# Tuning a minibinder against serine carboxypeptidase-like 18

The starting design is a 94-residue minibinder that lays its first strand alongside a strand of its target, serine carboxypeptidase-like 18 from rosids. All complexes here are computer models, and their binding outcomes are predicted rather than measured.

Target sequence: MHGQRCSCWYWILLLKDHQGFKTGDMKHAISCYNFLRKSHTKFISNPLYIAGDSYSGMIVPIITQAISDDIEAKRVLNLKGYLLGNPFTDAKFDGNSKIIYYNRMALISDELYESAKSNCKQEYIDVEISNRMCVKDLQTISECTAHINTMRILEPYCPSELPDVRKYLLGTHEDSLHLSDGYPQFGCRNYYCYLCKVWATDISVQKALHIRKGTIKEWGTIKEWVRCNKSMDYDYDVASVVSYHLCLNTRGYRALIYSGDHDLAVTYGRTESWIKSLNLSIVDDWRPWIVDGQVAGYSREYGNNFTFATVKGAGHTAPEYKPKESFSMFKRWISQKPL

Starting binder: SNFMESLFDLMNMDLGSRNASVEFLLIGWNEDEAKAIVPALFGDTIFTITAHADDDGLDSEIVLDEGESSPELEAIMEKVLEQLIKVAEDLYND

Binder residues E23, L25, I27 and W29 form backbone hydrogen bonds with target K16, L14, I12 and Y10, respectively. The binder's first helix rests against a largely hydrophobic patch around target F327 and F330, while its second strand covers target W9, W11 and F35. Each design is built from the current lead, initially this binder, and its mutations are kept only if it ranks better.

## The first helix and the loops

The first design combines S1L and M11V. Binder S1 touches target F327, and M11 lies against target L14 and K16. The pair is predicted to weaken binding. L1 moves to target K324, while V11 forms a backbone hydrogen bond to target K16 but loses methionine's packing. Valine may be too short here, though either mutation could be responsible.

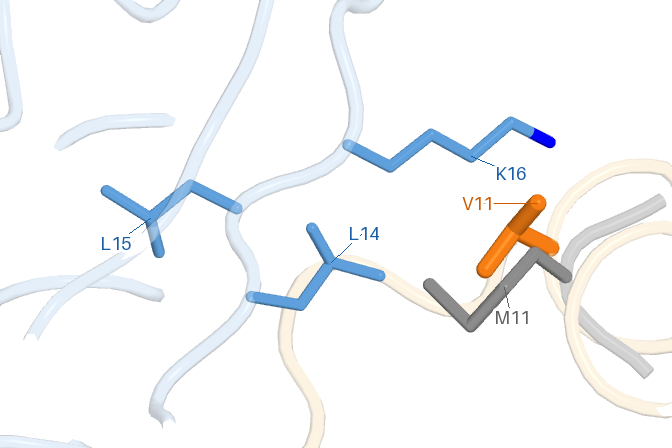
M11V is shown near target L14 and K16, with the old side chain gray, the new one orange and target residues blue. The close-ups each come from a single predicted structure, whose polar contacts are dashed; the text counts only contacts that most of the models share.

S1M and N30F change binder residues that touch target F327 and W9, respectively. This design ranks worse. Both contacts survive, with M1 adding target P323 and F30 adding target F43, but the binder shifts and its W29 leaves target I12. The added loop packing may come at the expense of the strand's fit.

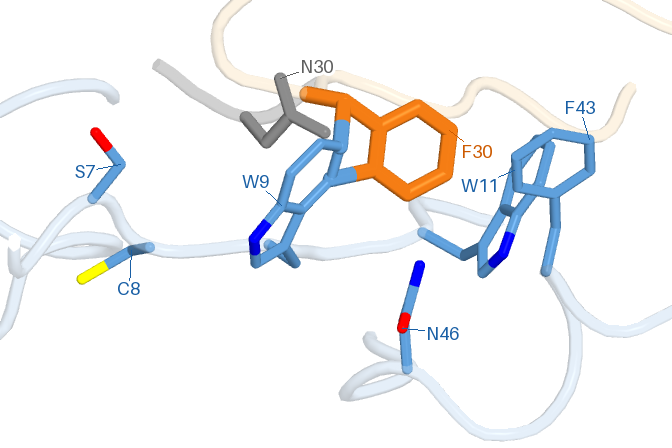
N30F is shown with target W9, W11 and F43.

Next, R18I replaces a binder loop residue with no lasting target contact, and E33D shortens a side chain resting on target W9. Predicted binding weakens. I18 remains unengaged and D33 still meets W9, so the contacts do not explain the loss.

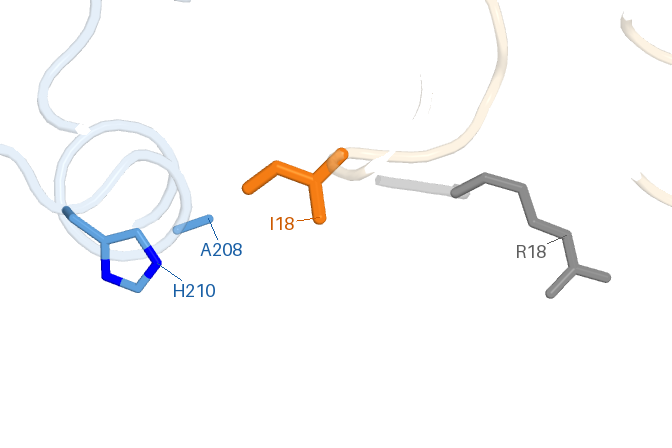
R18I appears with target A208 and H210, the old binder overlaid on the new pose.

A20R and D32K add positive charge at binder loop positions that have no regular partner on the target. The ranking is essentially unchanged, so neither is kept. The new side chains find no partners either, which may explain the neutral result, although binder M4 slips off target P319.

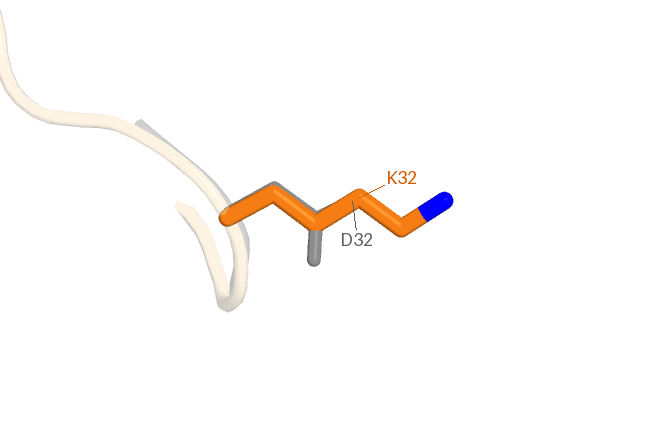
D32K has no target residue close enough to draw in this overlay of the old binder on the new pose.

## The strands facing target F35

F24M comes with F42S. Binder F24 sits against target L13, S31, C32 and F35, whereas F42 makes no consistent contact. The design is predicted to strengthen binding and becomes the current lead, carrying both mutations forward. M24 retains target L13, C32 and F35, and S42 grazes target S31. The helix also resettles: binder M4 trades target P319 for K331, E5 gains target F327 and F8 gains target P319, while S1 and F3 leave target F327. Flexible methionine may permit this seating, but its effect cannot be separated from that of F42S.

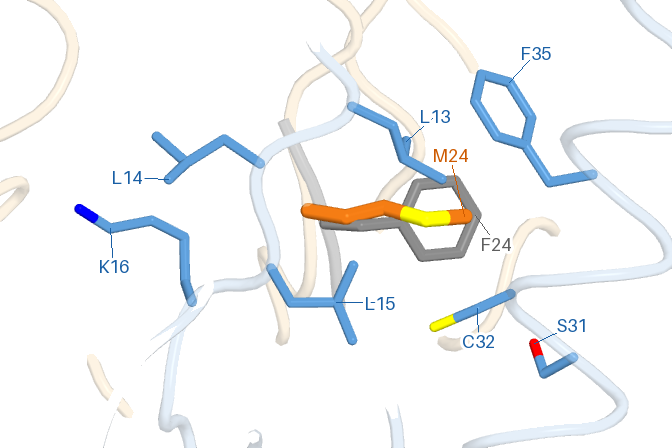
F24M is shown among target L13, S31, C32 and F35.

In the current lead, binder E31 touches target C6 and hydrogen-bonds to its backbone, while I37 rests on target F35. With E31Y and I37E, the design ranks far worse. The complex cannot be modeled reliably, so its contacts are unknown. Placing a charge against an aromatic surface is one plausible cost, and removing E31's hydrogen bond is another.

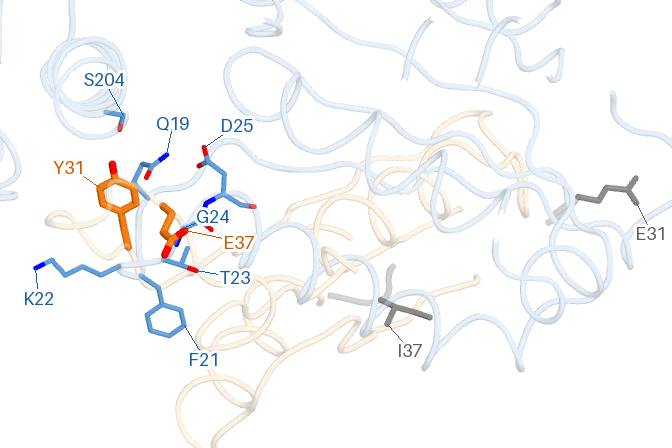
E31Y and I37E are overlaid on the earlier pose, with target residues including Q19, F21 and D25.

## The helix patch and the paired strand

F8L and L15Y alter the binder's helix and the following loop. F8 lies against target P319, S326, F327 and F330, while binder L15 has no stable contact. Together they are predicted to weaken binding. L8 reaches only target P319 and E320, and binder M11 loses target I12 and F330. Y15 picks up target K16, but this and other gains probably fail to replace the packing around the phenyl ring.

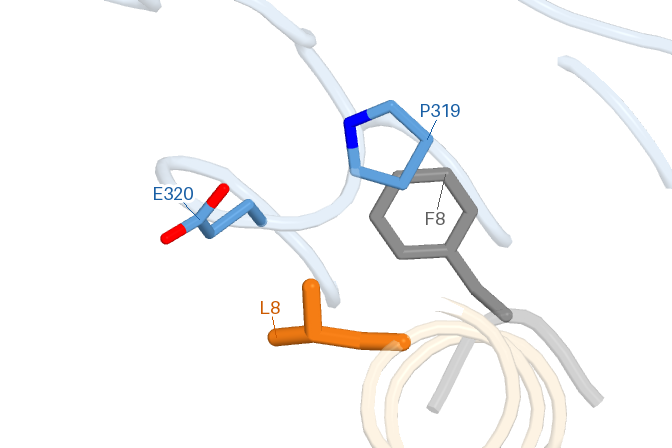
F8L appears beside target P319 and E320, the old binder overlaid on the new pose.

Binder E5 touches target F327, and L26 nestles among target W11, L13, F35 and F43. Introducing E5L and L26R greatly weakens predicted binding. The binder adopts a different pose, with L5 on target P323 and R26 contacting target W9, W11 and F43 and hydrogen-bonding to N46. Arginine's charge likely suits leucine's hydrophobic site poorly, though E5L may contribute.

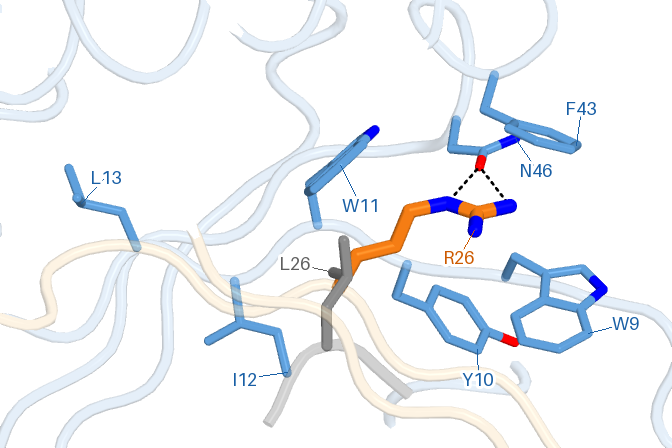
L26R is shown with target W11, L13, F43 and N46.

S42Y and D94Y put aromatic rings where the binder only brushes target S31 and H2, respectively. The result ranks far worse. Y42 finds no steady partner, while Y94 settles on target F327 and K331, which binder E5 and M4 respectively give up. The terminal tyrosine may be competing with the helix for the same surface.

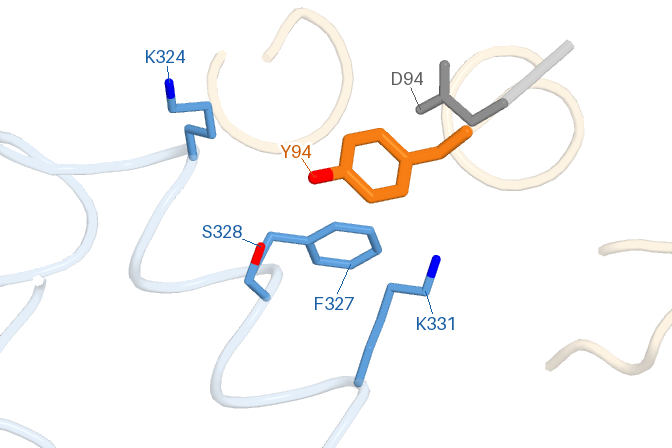
D94Y appears near target F327 and K331, the old binder overlaid on the new pose.

M24L and L25Y change neighbors on the binder's first strand. M24 contacts target L13, C32 and F35, while L25 pairs with the backbone of target L14 and leans on K16. Binding is predicted to weaken. Those contacts persist, with L24 adding target L15 and Y25 packing against target L14, yet the helix shifts and binder F8 loses target S326. Extra contacts on the strand may disturb the fit elsewhere.

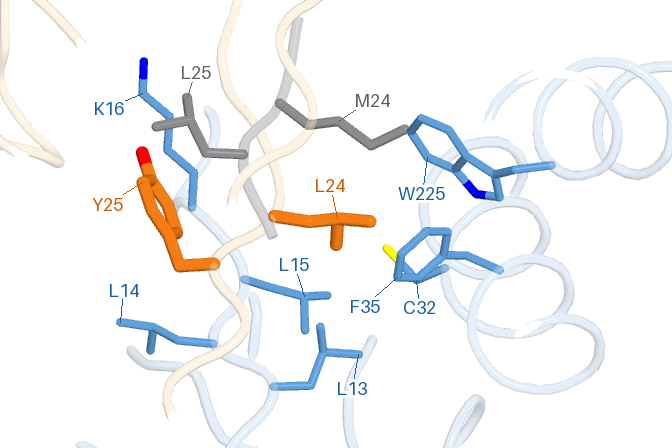
M24L and L25Y appear with target L13 through K16, C32 and F35, the old binder overlaid on the new pose.

Another design makes the same M24L substitution alongside L41Y, at a binder loop position without lasting contact. It ranks worse than the current lead. The pose is different: L24 touches target L15 and C32 but loses L13 and F35, and Y41 stays unengaged. Both leucine designs suggest that unbranched methionine fits better, although neither tests M24L alone.

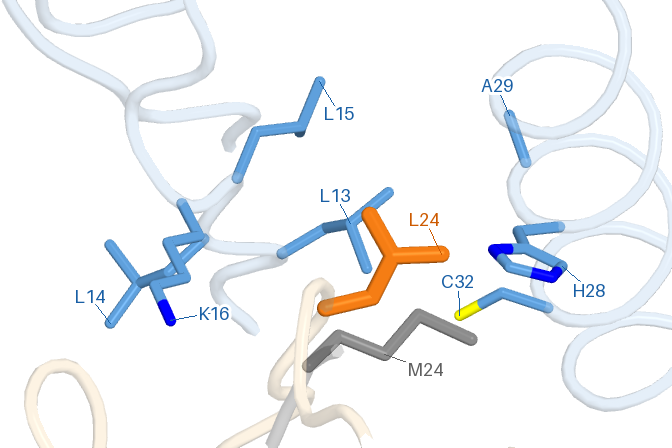
M24L is shown near target L13, L15 and C32.

## The second strand and the target's tryptophans

Binder K35 lies across target W9 and W11, and P39 meets target F35. The mutations K35H and P39L are predicted to weaken binding. H35 keeps both tryptophans, but L39 only skims target H28, S31 and C32, and the helix contacts rearrange. Proline's constrained backbone may help hold this strand against the target.

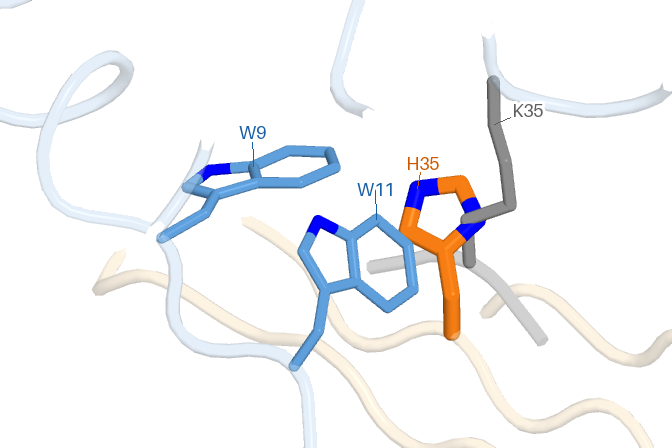
K35H is shown beside target W9 and W11.

N30W and I37L replace binder residues that touch target W9 and F35, respectively. This combination ranks far worse and yields no dependable pose from which to read contacts. As with N30F, a large ring may crowd the loop. Leucine also lacks the branching next to the backbone that makes isoleucine well suited to strands.

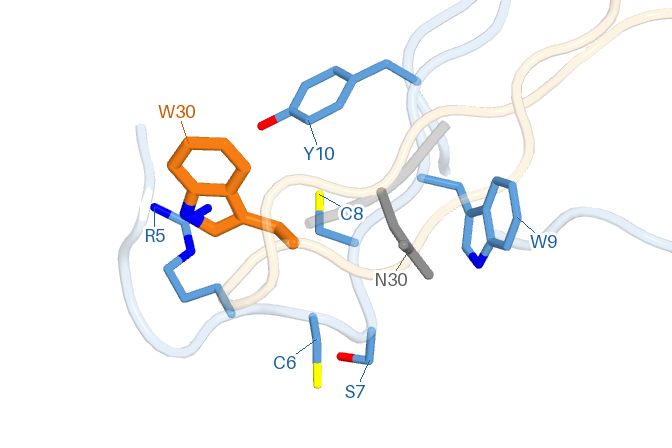
N30W is overlaid on the earlier pose, with target R5 through Y10.

## The loop beside target H28

Binder E23 pairs with the backbone of target K16 and rests against H28, while D94 only grazes target H2. With E23Y and D94A, predicted binding weakens. Y23 preserves both contacts and adds target C32, while A94 has no stable partner. An acidic side chain may suit the histidine's surroundings better than a bulky ring, though the contacts show no clear cause.

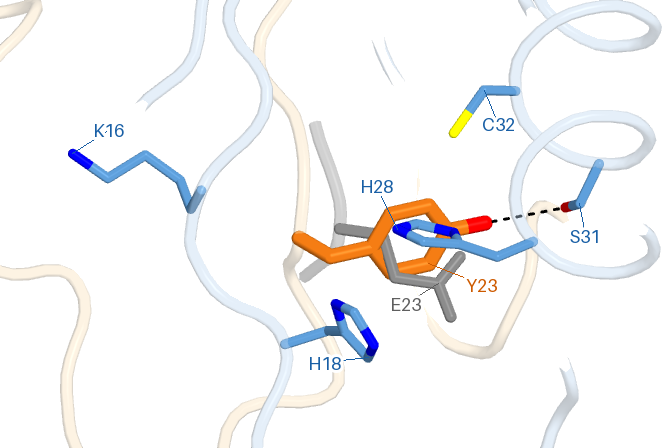
E23Y appears with target K16, H28 and C32, the old binder overlaid on the new pose.

E23D and D94E change the same binder residues, shortening the acid beside target H28 and lengthening the one near target H2. The design ranks better and becomes the current lead with both mutations. D23 keeps the backbone pairing with target K16 and hydrogen-bonds to H28, while binder I37 gains target K42. Since E94 makes no lasting contact, a better-placed carboxylate at position 23 is the likelier explanation, though it is not tested separately.

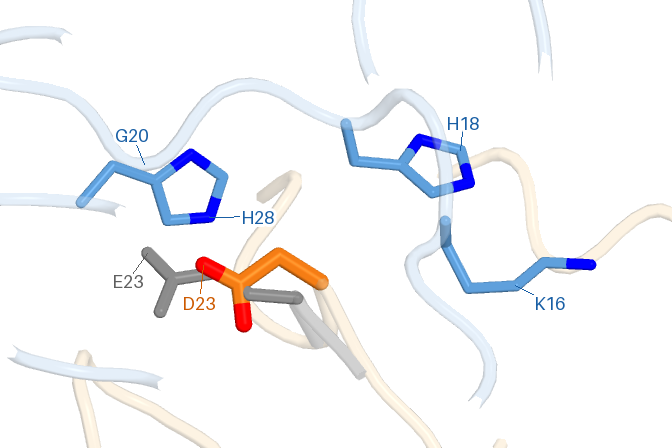
E23D appears with target K16 and H28, the old binder overlaid on the new pose.

## The interface as a whole

The best design carries E23D, F24M, F42S and D94E. It ranks far better than the starting binder, and its interface is modeled with confidence.

Best binder: SNFMESLFDLMNMDLGSRNASVDMLLIGWNEDEAKAIVPALSGDTIFTITAHADDDGLDSEIVLDEGESSPELEAIMEKVLEQLIKVAEDLYNE

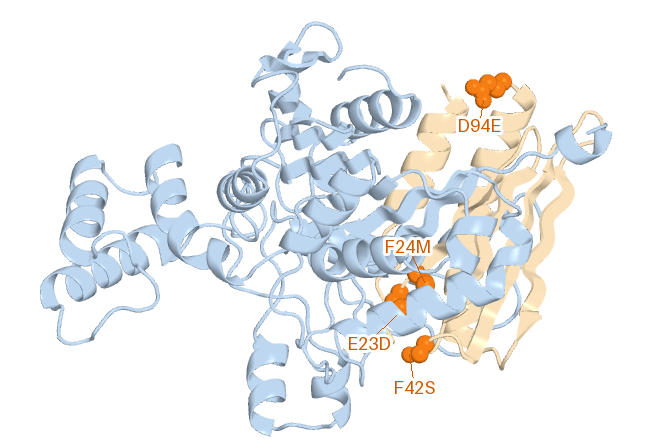
The whole complex shows the target in pale blue and the binder in pale orange, with side chains that differ from the start as orange spheres.

The predictions favor a binder that pairs its backbone with the target through positions 23, 25, 27 and 29 and covers the hydrophobic surfaces on both sides. On one side, binder M4, aromatic F8 and long, flexible M11 surround target F330. On the other, flexible M24, nonpolar L26, branched I37 and compact P39 gather around target F35. At the edges, the preferred binder has a short acid at position 23 for target H28 and a small polar residue at position 30 beside target W9.

Because the mutations come in pairs, these preferences remain inferences. They argue against charges at binder positions 26 and 37, smaller side chains at 8 and 11, and aromatic rings at 30 and 94. An added contact is a poor trade in these models when it pulls the helix or strands away from their existing partners.